Antibody substitutions against a thioredoxin domain from a Marinimicrobia bacterium

A tryptophan lying just ahead of a closely spaced pair of cysteines is the landmark of this site on a thioredoxin domain-containing protein from a Marinimicrobia bacterium. The binder is an antibody Fv. All structures and binding effects described here are predicted, and none has been measured.

The target sequence is: MLQRKNESYTLRFVHRLWIFGFFFCFNCGGFELRLITVDELLREVRSYRGEKAVLVNIWATWCKPCVDEFPMIVNLENTEKDLKVIFVSADFIDNKKEVKKFLIQQNLKEDLFIKNQKDQKFIDGLHKDWTGALPFTILFGKTTGKVVDYWEGKRSKKEFLAAIRKTIK

The starting design is: VH: QVQLVQSGAEVKKPGSSVKVSCKASGGNFKYNDYSWVRQAPGQGLEWMGSIDVYEGETNYAQKFQGRVTITADESTSTAYMELSSLRSEDTAVYYCARHEFFTPLHWGQGTLVTVSS VL: DIQMTQSPSSVSASVGDRVTITCRASQGIGSKLNWYQQKPGKAPKLLIYAAKGEISGVPSRFSGSGSGTDFTLTISSLQPEDFATYYCQQHKNGPTFGQGTKVEIK

Structure prediction before any mutation:
Amino acid sequence: MLQRKNESYTLRFVHRLWIFGFFFCFNCGGFELRLITVDELLREVRSYRGEKAVLVNIWATWCKPCVDEFPMIVNLENTEKDLKVIFVSADFIDNKKEVKKFLIQQNLKEDLFIKNQKDQKFIDGLHKDWTGALPFTILFGKTTGKVVDYWEGKRSKKEFLAAIRKTIK
Amino acid sequence: QVQLVQSGAEVKKPGSSVKVSCKASGGNFKYNDYSWVRQAPGQGLEWMGSIDVYEGETNYAQKFQGRVTITADESTSTAYMELSSLRSEDTAVYYCARHEFFTPLHWGQGTLVTVSS
Amino acid sequence: DIQMTQSPSSVSASVGDRVTITCRASQGIGSKLNWYQQKPGKAPKLLIYAAKGEISGVPSRFSGSGSGTDFTLTISSLQPEDFATYYCQQHKNGPTFGQGTKVEIK
Repeated sequence: MLQRKNESYTLRFVHRLWIFGFFFCFNCGGFELRLITVDELLREVRSYRGEKAVLVNIWATWCKPCVDEFPMIVNLENTEKDLKVIFVSADFIDNKKEVKKFLIQQNLKEDLFIKNQKDQKFIDGLHKDWTGALPFTILFGKTTGKVVDYWEGKRSKKEFLAAIRKTIK
Repeated sequence: QVQLVQSGAEVKKPGSSVKVSCKASGGNFKYNDYSWVRQAPGQGLEWMGSIDVYEGETNYAQKFQGRVTITADESTSTAYMELSSLRSEDTAVYYCARHEFFTPLHWGQGTLVTVSS
Repeated sequence: DIQMTQSPSSVSASVGDRVTITCRASQGIGSKLNWYQQKPGKAPKLLIYAAKGEISGVPSRFSGSGSGTDFTLTISSLQPEDFATYYCQQHKNGPTFGQGTKVEIK
């Protein structure tokens, strides 16, 4: 049962008042870094089948190549209308505050995740060929919802775009 | 911020045992793996063993098999390393390390154990 | 056991020098190798994970390379704070450290 906070009736009226500068604190109170298992992640991915291709990026605050490529990936979602990007932090939950700070700096607003599962179970559940090396990127097809491509390590914008074009079909 | 705080320095006689503690702050202790590494004066680093707190599994370096016991107490978020039948060559600084995604990012301050008669 | 052999055992170098430290595994370990820096009286500090993975907050002058059995840590332009002892460690099977490389002021 998916029960969110009881804000449904207040959200309806507050959204209509945004023009008056009443857009305060919805992201403050509703800006949640969600704990996630691999099964829950795959469920999120499957919800986009038929609508968008999904790029999942597993990163950590201590992983410099993850952090370095992050802004480029954020920009890809802004320019590719048929692409959904999901970032999942592999930081332990005790680093949740720093993860949240980084994501806010990237101007991300929704679907913000941190892993809450034993490392090996998360790795094995996401892809059998993933060694656990970060960053890890995995692409799910728009139509099929199936894995189209994946890689370990940092890649260029050109390499990301080439893979995404194959995935959007 | 993650901190690993180890117990204080100890002076021990040959033949006795020592138990070094490593208290972790923050996080979910049972999802962490902990390892123990020692360093004799003027020498290199030596891996002693590790514990997977979630599964309760331990692994020990062959050199220490039978003398080292690594345990964890979830109620206090504390890992322990006990070394028995101490000899003078066990004089070393003992470090604990907490692994994050297979990576030992967090280290304790070290505990000096001196074994002398 | 997988033995790790570091070379050289010590390096005498000046600020600004390029320093190269090698580590050889007795059998293939893929990329399952870490590099550490240790200063006297301090715990080891992780510099490089997975042979060449950079750590946030570690200066970019530190880089790792290699796979299989032969690995290299490079300091592109040595700084005063880099005088320390460096260790490799394999973690494929029964983790083991190299014997260390001491980088000293010339």

HC and LC mark residues of the binder's heavy and light chains, and unmarked residues belong to the target. Numbering is sequential along each chain and follows no antibody convention. Each trial is compared with the working design, the best so far.

At the start, HC CDR-H3 reaches from the tryptophan, W62, to a largely nonpolar patch around I123 and W130. LC CDR-L2 runs along the loop bearing W62, while other HC residues meet F92, D94 and K118.

1. LC E54->D, in CDR-L2, makes little difference to the calculation. Both residues lie against K64 and form a backbone-to-backbone hydrogen bond with it, which a shorter side chain can preserve. The starting design is retained.

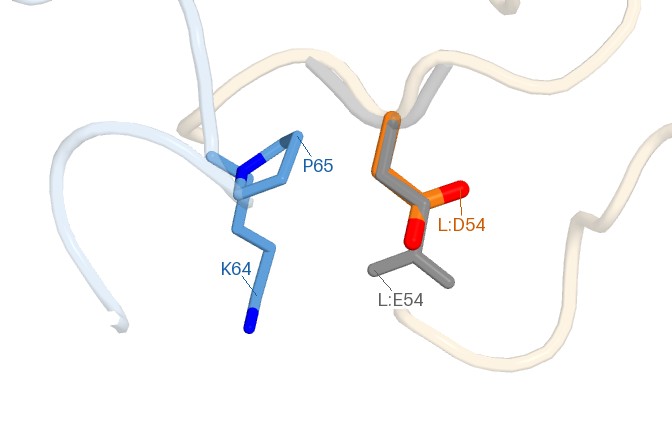
LC E54->D is shown near K64 and P65, with the old side chain gray, the new one orange and target residues blue. Each close-up shows one of several predicted models, with close polar atoms joined by dashes; some don't hold up in repeat predictions, and the text doesn't count them.

2. HC N32->K in CDR-H1 with HC F101->Y in CDR-H3 is strongly disfavored. HC N32 originally touches F92, and HC F101 sits among A90, K115, D119, I123, W130, G132 and L134. The variant cannot be placed reliably, so its contacts are unknown. A hydroxyl may be costly in that largely nonpolar pocket, but the lysine could equally be responsible.

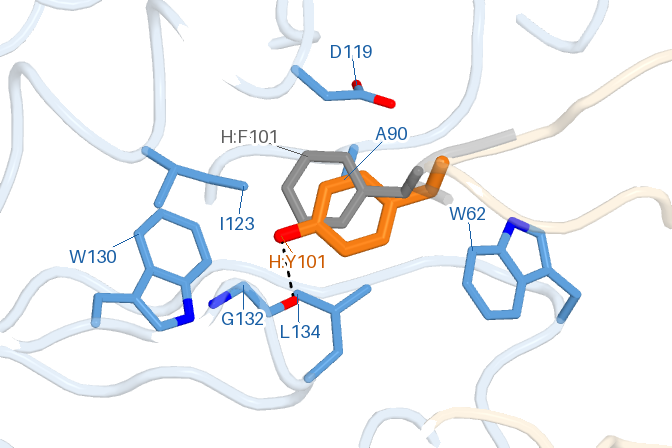
HC F101->Y is shown with A90, I123, W130 and L134.

3. The calculation strongly favors HC Y54->F in CDR-H2 with HC E100->S in CDR-H3. HC Y54 only grazes K118 and K121, and phenylalanine makes no persistent contact. HC E100 lies close to the like-charged D91, whereas serine hydrogen bonds to the A90 backbone and still touches F92. HC L105 and HC H106 also reach F92. Relief of repulsion is a plausible cause, although neither substitution is tested alone. Both enter the working design.

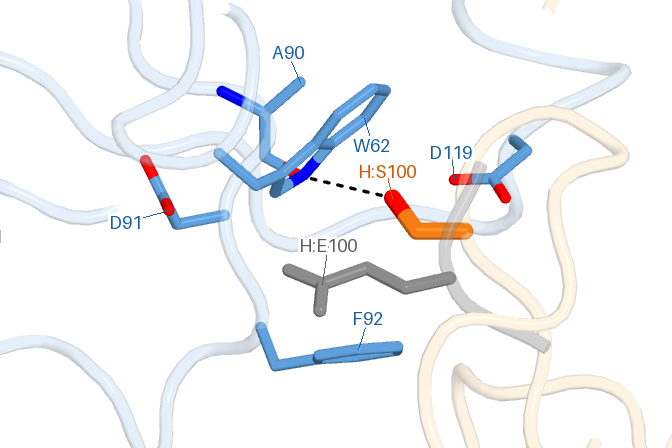
HC E100->S is shown with A90, D91 and F92.

4. HC N32->G is strongly disfavored by the calculation. Glycine gives up the contact with F92, and HC L105 loses that ring too. A salt bridge from HC D33 to K118 appears, but with HC D33 close to the like-charged D119. The asparagine probably helps to enclose F92 or to steady CDR-H1.

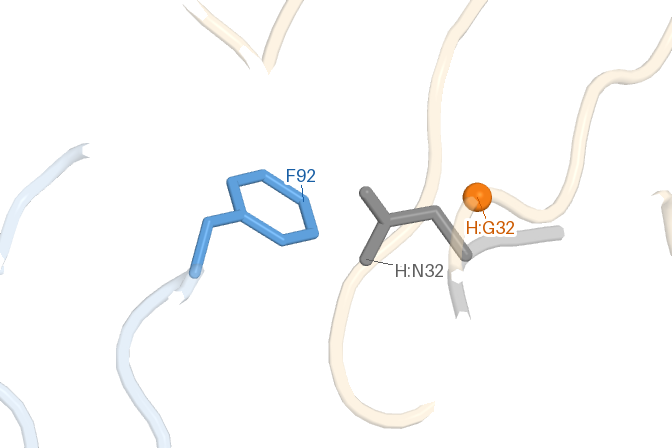
HC N32->G is shown beside F92.

5. For HC D52->E, in CDR-H2, the calculation has no clear preference. Either acid rests against K118 and forms a salt bridge with it, suggesting that the flexible lysine accommodates both lengths. HC D52 stays.

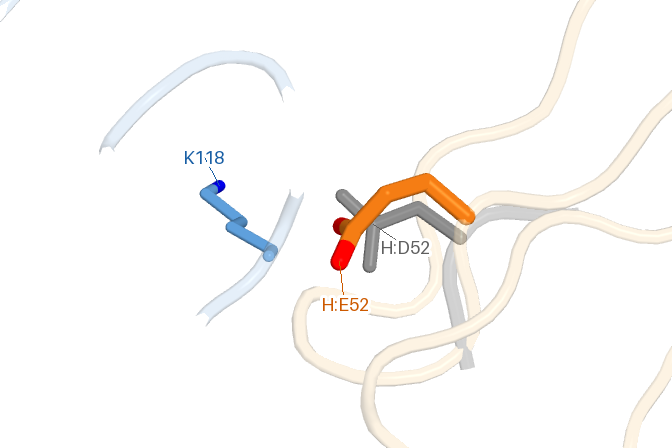
HC D52->E is shown beside K118.

6. Together, HC E55->Y in CDR-H2 and HC H106->Y in CDR-H3 are disfavored. HC Y55 still touches K118 but cannot keep the glutamate's salt bridge to K121. HC Y106 maintains contact with F92 and adds a hydrogen bond to N95. The lost charge pair may outweigh that gain, though the two effects are not separated.

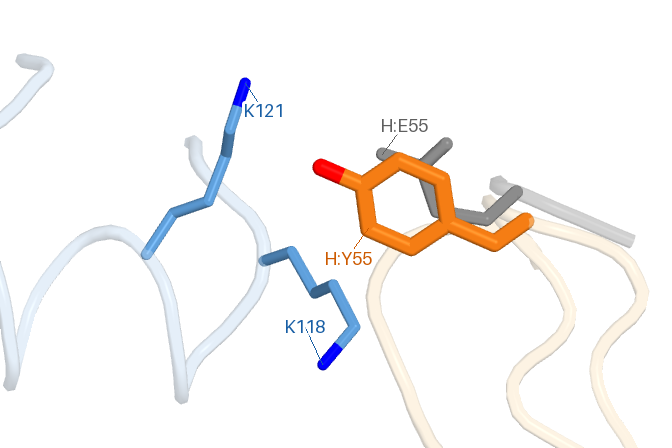
HC E55->Y is shown with K118 and K121.

7. Pairing HC S100->G with LC E54->M gives a design that the calculation strongly disfavors. Glycine loses the hydrogen bond to the A90 backbone and scarcely reaches F92, while neighboring HC F101 slips off A90. Methionine preserves the glutamate's contacts with K64. The contacts therefore point toward the glycine, which may also loosen CDR-H3.

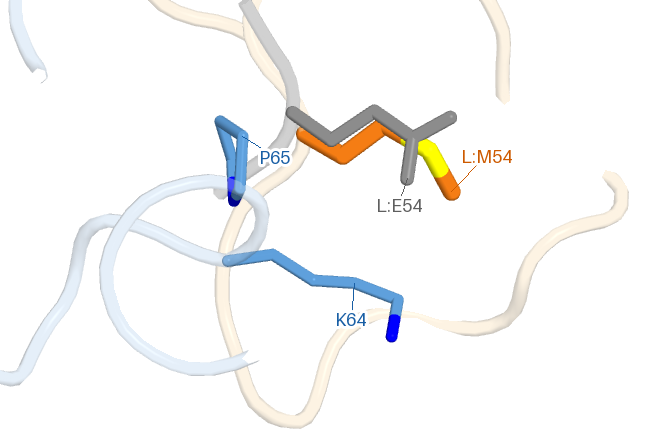
LC E54->M is shown with K64 and P65.

8. HC N28->D in CDR-H1 with the framework substitution LC Y49->R is strongly disfavored. The aspartate trades a hydrogen bond to N116 for one to the I93 backbone, and brings a negative charge near D94. Arginine still touches W62 but loses the tyrosine's packing and backbone hydrogen bond at L134. Either change could account for the result.

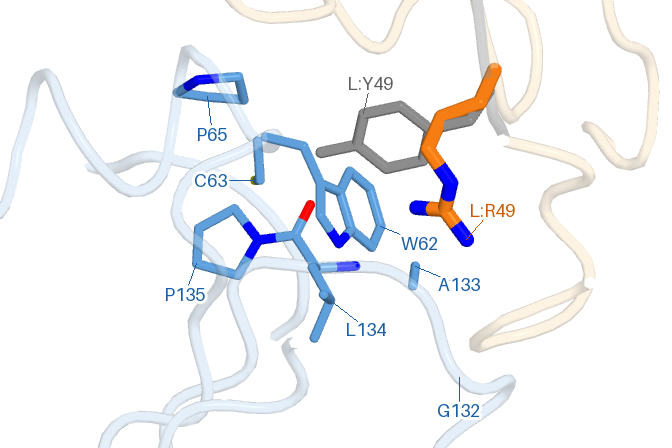
LC Y49->R is shown with W62, L134 and P135.

9. The calculation strongly disfavors HC N32->H combined with HC R98->Q, at the base of CDR-H3. Both positions stay in contact with F92, but neutral glutamine cannot replace the arginine's salt bridge to D94. That is the most visible loss, although the bulkier histidine may contribute.

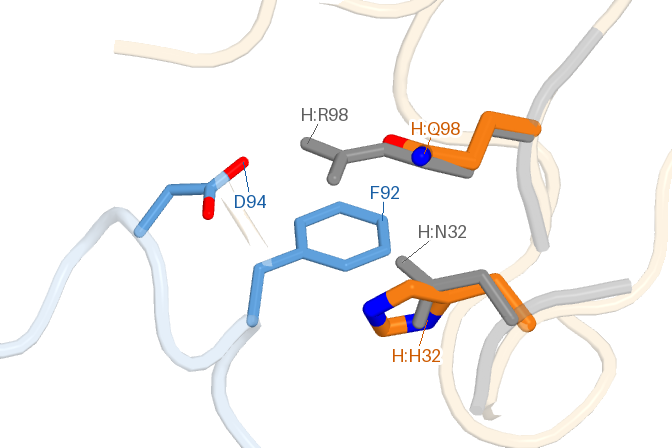
HC R98->Q and HC N32->H are shown with F92 and D94.

10. HC S100->R is neither favored nor disfavored. Arginine keeps the hydrogen bond to the A90 backbone and the contact with F92, and adds a salt bridge to D119. It also approaches the like-charged K115, which may cancel the benefit. The position evidently has room for a long side chain, but serine is retained.

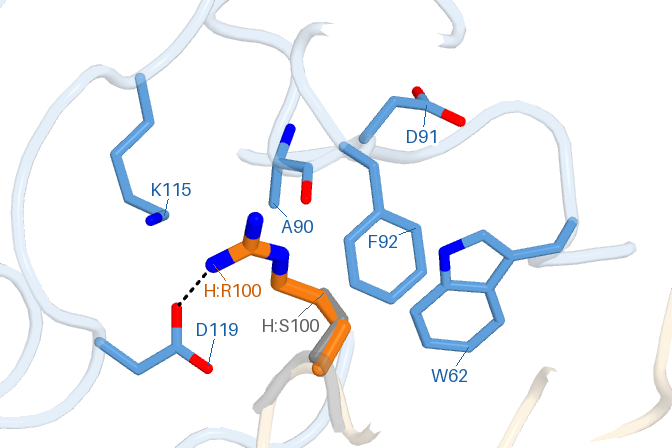
HC S100->R is shown with A90, F92, K115 and D119.

11. The pair HC D52->Y and HC F101->N is strongly disfavored by the calculation. No dependable binding arrangement emerges. Tyrosine removes a charged partner of K118, and asparagine replaces the ring against I123 and W130 with a small polar group. Both seem chemically costly, but their shares are unknown.

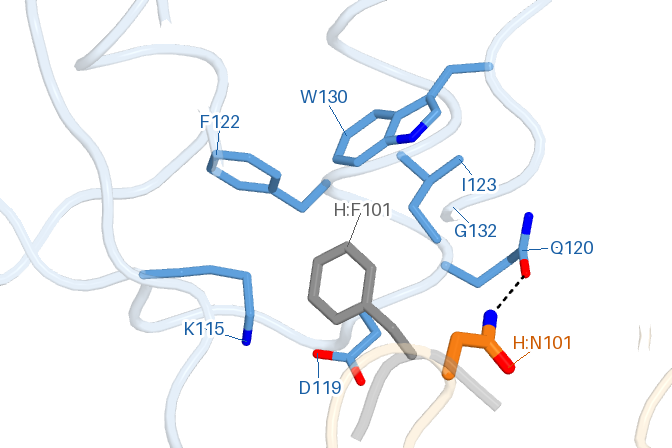
HC F101->N is shown with D119, I123 and W130.

12. With HC R98->L and HC L105->I, both in CDR-H3, the design is strongly disfavored. HC L98 touches F92 but has no charge to offer D94. Isoleucine, branched closer to the backbone, loses the leucine's contacts with W62 and F92. The binder shifts, and HC S100 loses its hydrogen bond to A90. As in trial 9, removing the arginine accompanies a large setback, again alongside a second substitution.

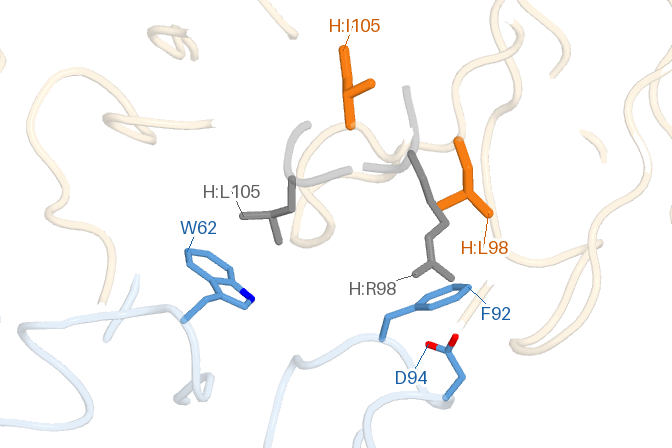
HC R98->L and HC L105->I are shown with W62, F92 and D94.

13. HC F101->M is favored by the calculation. Methionine keeps the contacts with A90, D119, I123, W130 and G132, and the hydrogen bond from its own backbone to D119. It leaves K115 and reaches L134. Several disfavored variants also touch L134 from this position, so a better fit of the flexible, nonpolar chain is likelier to matter than that contact alone. The substitution joins the working design.

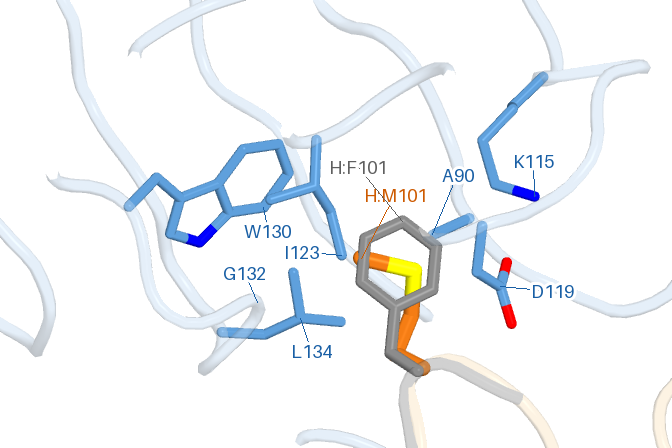
HC F101->M is shown with A90, K115, I123, W130 and L134.

14. The calculation favors LC E54->L, which is carried forward. The backbone hydrogen bond and packing with K64 are unchanged, so the contacts do not explain the gain. Leucine may suit the aliphatic stem of the lysine better than either acid does.

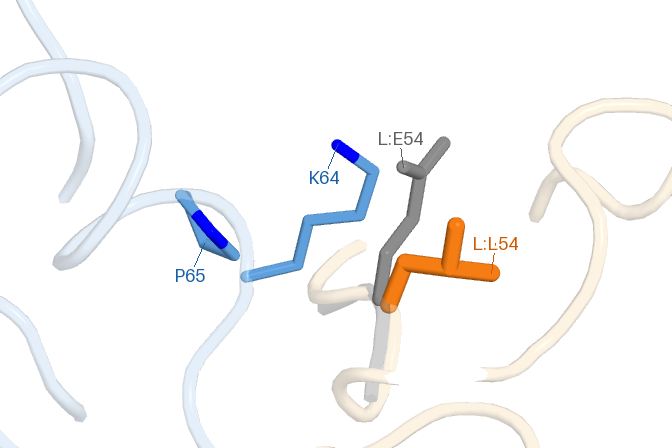
LC E54->L is shown with K64 and P65.

15. LC I55->V, in CDR-L2, leaves the calculated outcome essentially unchanged. Isoleucine rests on W62, whereas the shorter valine only brushes W62 and K64. This contact appears to contribute little, and isoleucine remains.

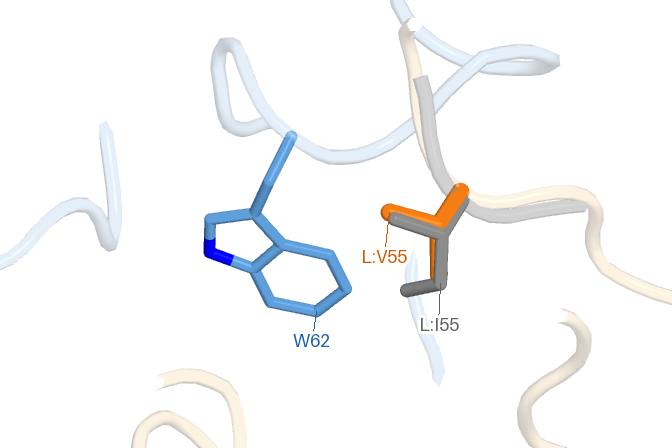
LC I55->V is shown beside W62.

16. HC F29->I in CDR-H1 with HC F102->H in CDR-H3 is favored. Neither residue at HC 29 contacts the target consistently. Histidine exchanges the phenylalanine's packing on I123 for a hydrogen bond to Q120, while HC N28 loses its hydrogen bond to N116. A polar ring may suit the pocket's rim, though an indirect effect of the isoleucine is possible. Both are kept.

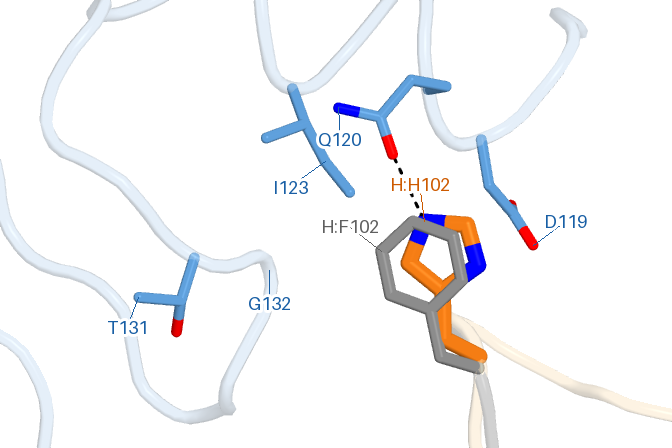
HC F102->H is shown with Q120 and I123.

17. The calculation is indifferent to HC Y31->F, in CDR-H1. Both rings lie along N116, Q117 and K118, so the hydroxyl appears dispensable. The tyrosine stays.

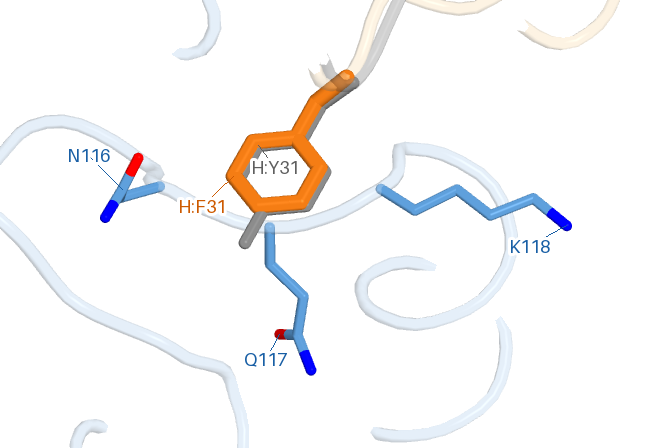
HC Y31->F is shown with N116, Q117 and K118.

The best design overall is that of trial 16, carrying HC F29->I, Y54->F, E100->S, F101->M and F102->H together with LC E54->L. The calculation strongly favors it over the start and predicts its interface with confidence.

The final sequence is: VH: QVQLVQSGAEVKKPGSSVKVSCKASGGNIKYNDYSWVRQAPGQGLEWMGSIDVFEGETNYAQKFQGRVTITADESTSTAYMELSSLRSEDTAVYYCARHSMHTPLHWGQGTLVTVSS VL: DIQMTQSPSSVSASVGDRVTITCRASQGIGSKLNWYQQKPGKAPKLLIYAAKGLISGVPSRFSGSGSGTDFTLTISSLQPEDFATYYCQQHKNGPTFGQGTKVEIK

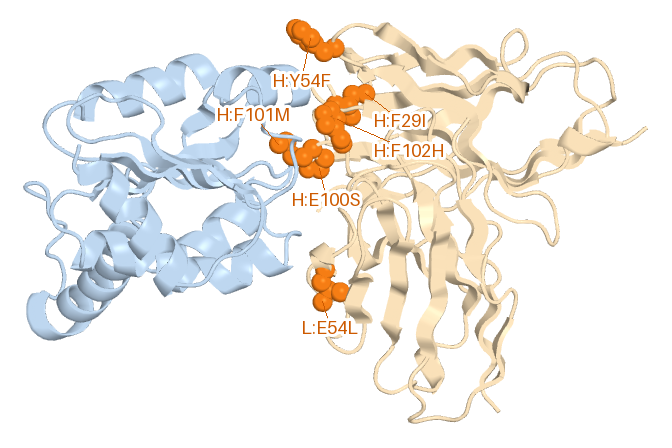
The final complex is shown with the target pale blue, the binder pale orange and side chains that differ from the start as orange spheres.

The predictions favor a nonpolar side chain at HC 101, in the pocket formed by A90, I123, W130 and L134, with methionine preferred to phenylalanine. Around F92, they favor keeping asparagine at HC 32 and a hydrogen bond donor, serine or arginine, at HC 100. W62 is met by HC L105, LC Y49 and LC S56, and the adjacent K64 by a backbone hydrogen bond from LC 54, where leucine does best. The favored designs also retain complementary charges: HC R98 for D94, and acids at HC 52 and HC 55 for K118 and K121. Histidine at HC 102 offers a partner to Q120.

The clearest substitution to avoid is glycine at HC 32. On the weaker evidence of paired substitutions, the predictions also argue against acids near D91 or D94, glycine at HC 100, polar groups at HC 101, loss of HC R98, and replacements that surrender the contacts of HC L105 or LC Y49.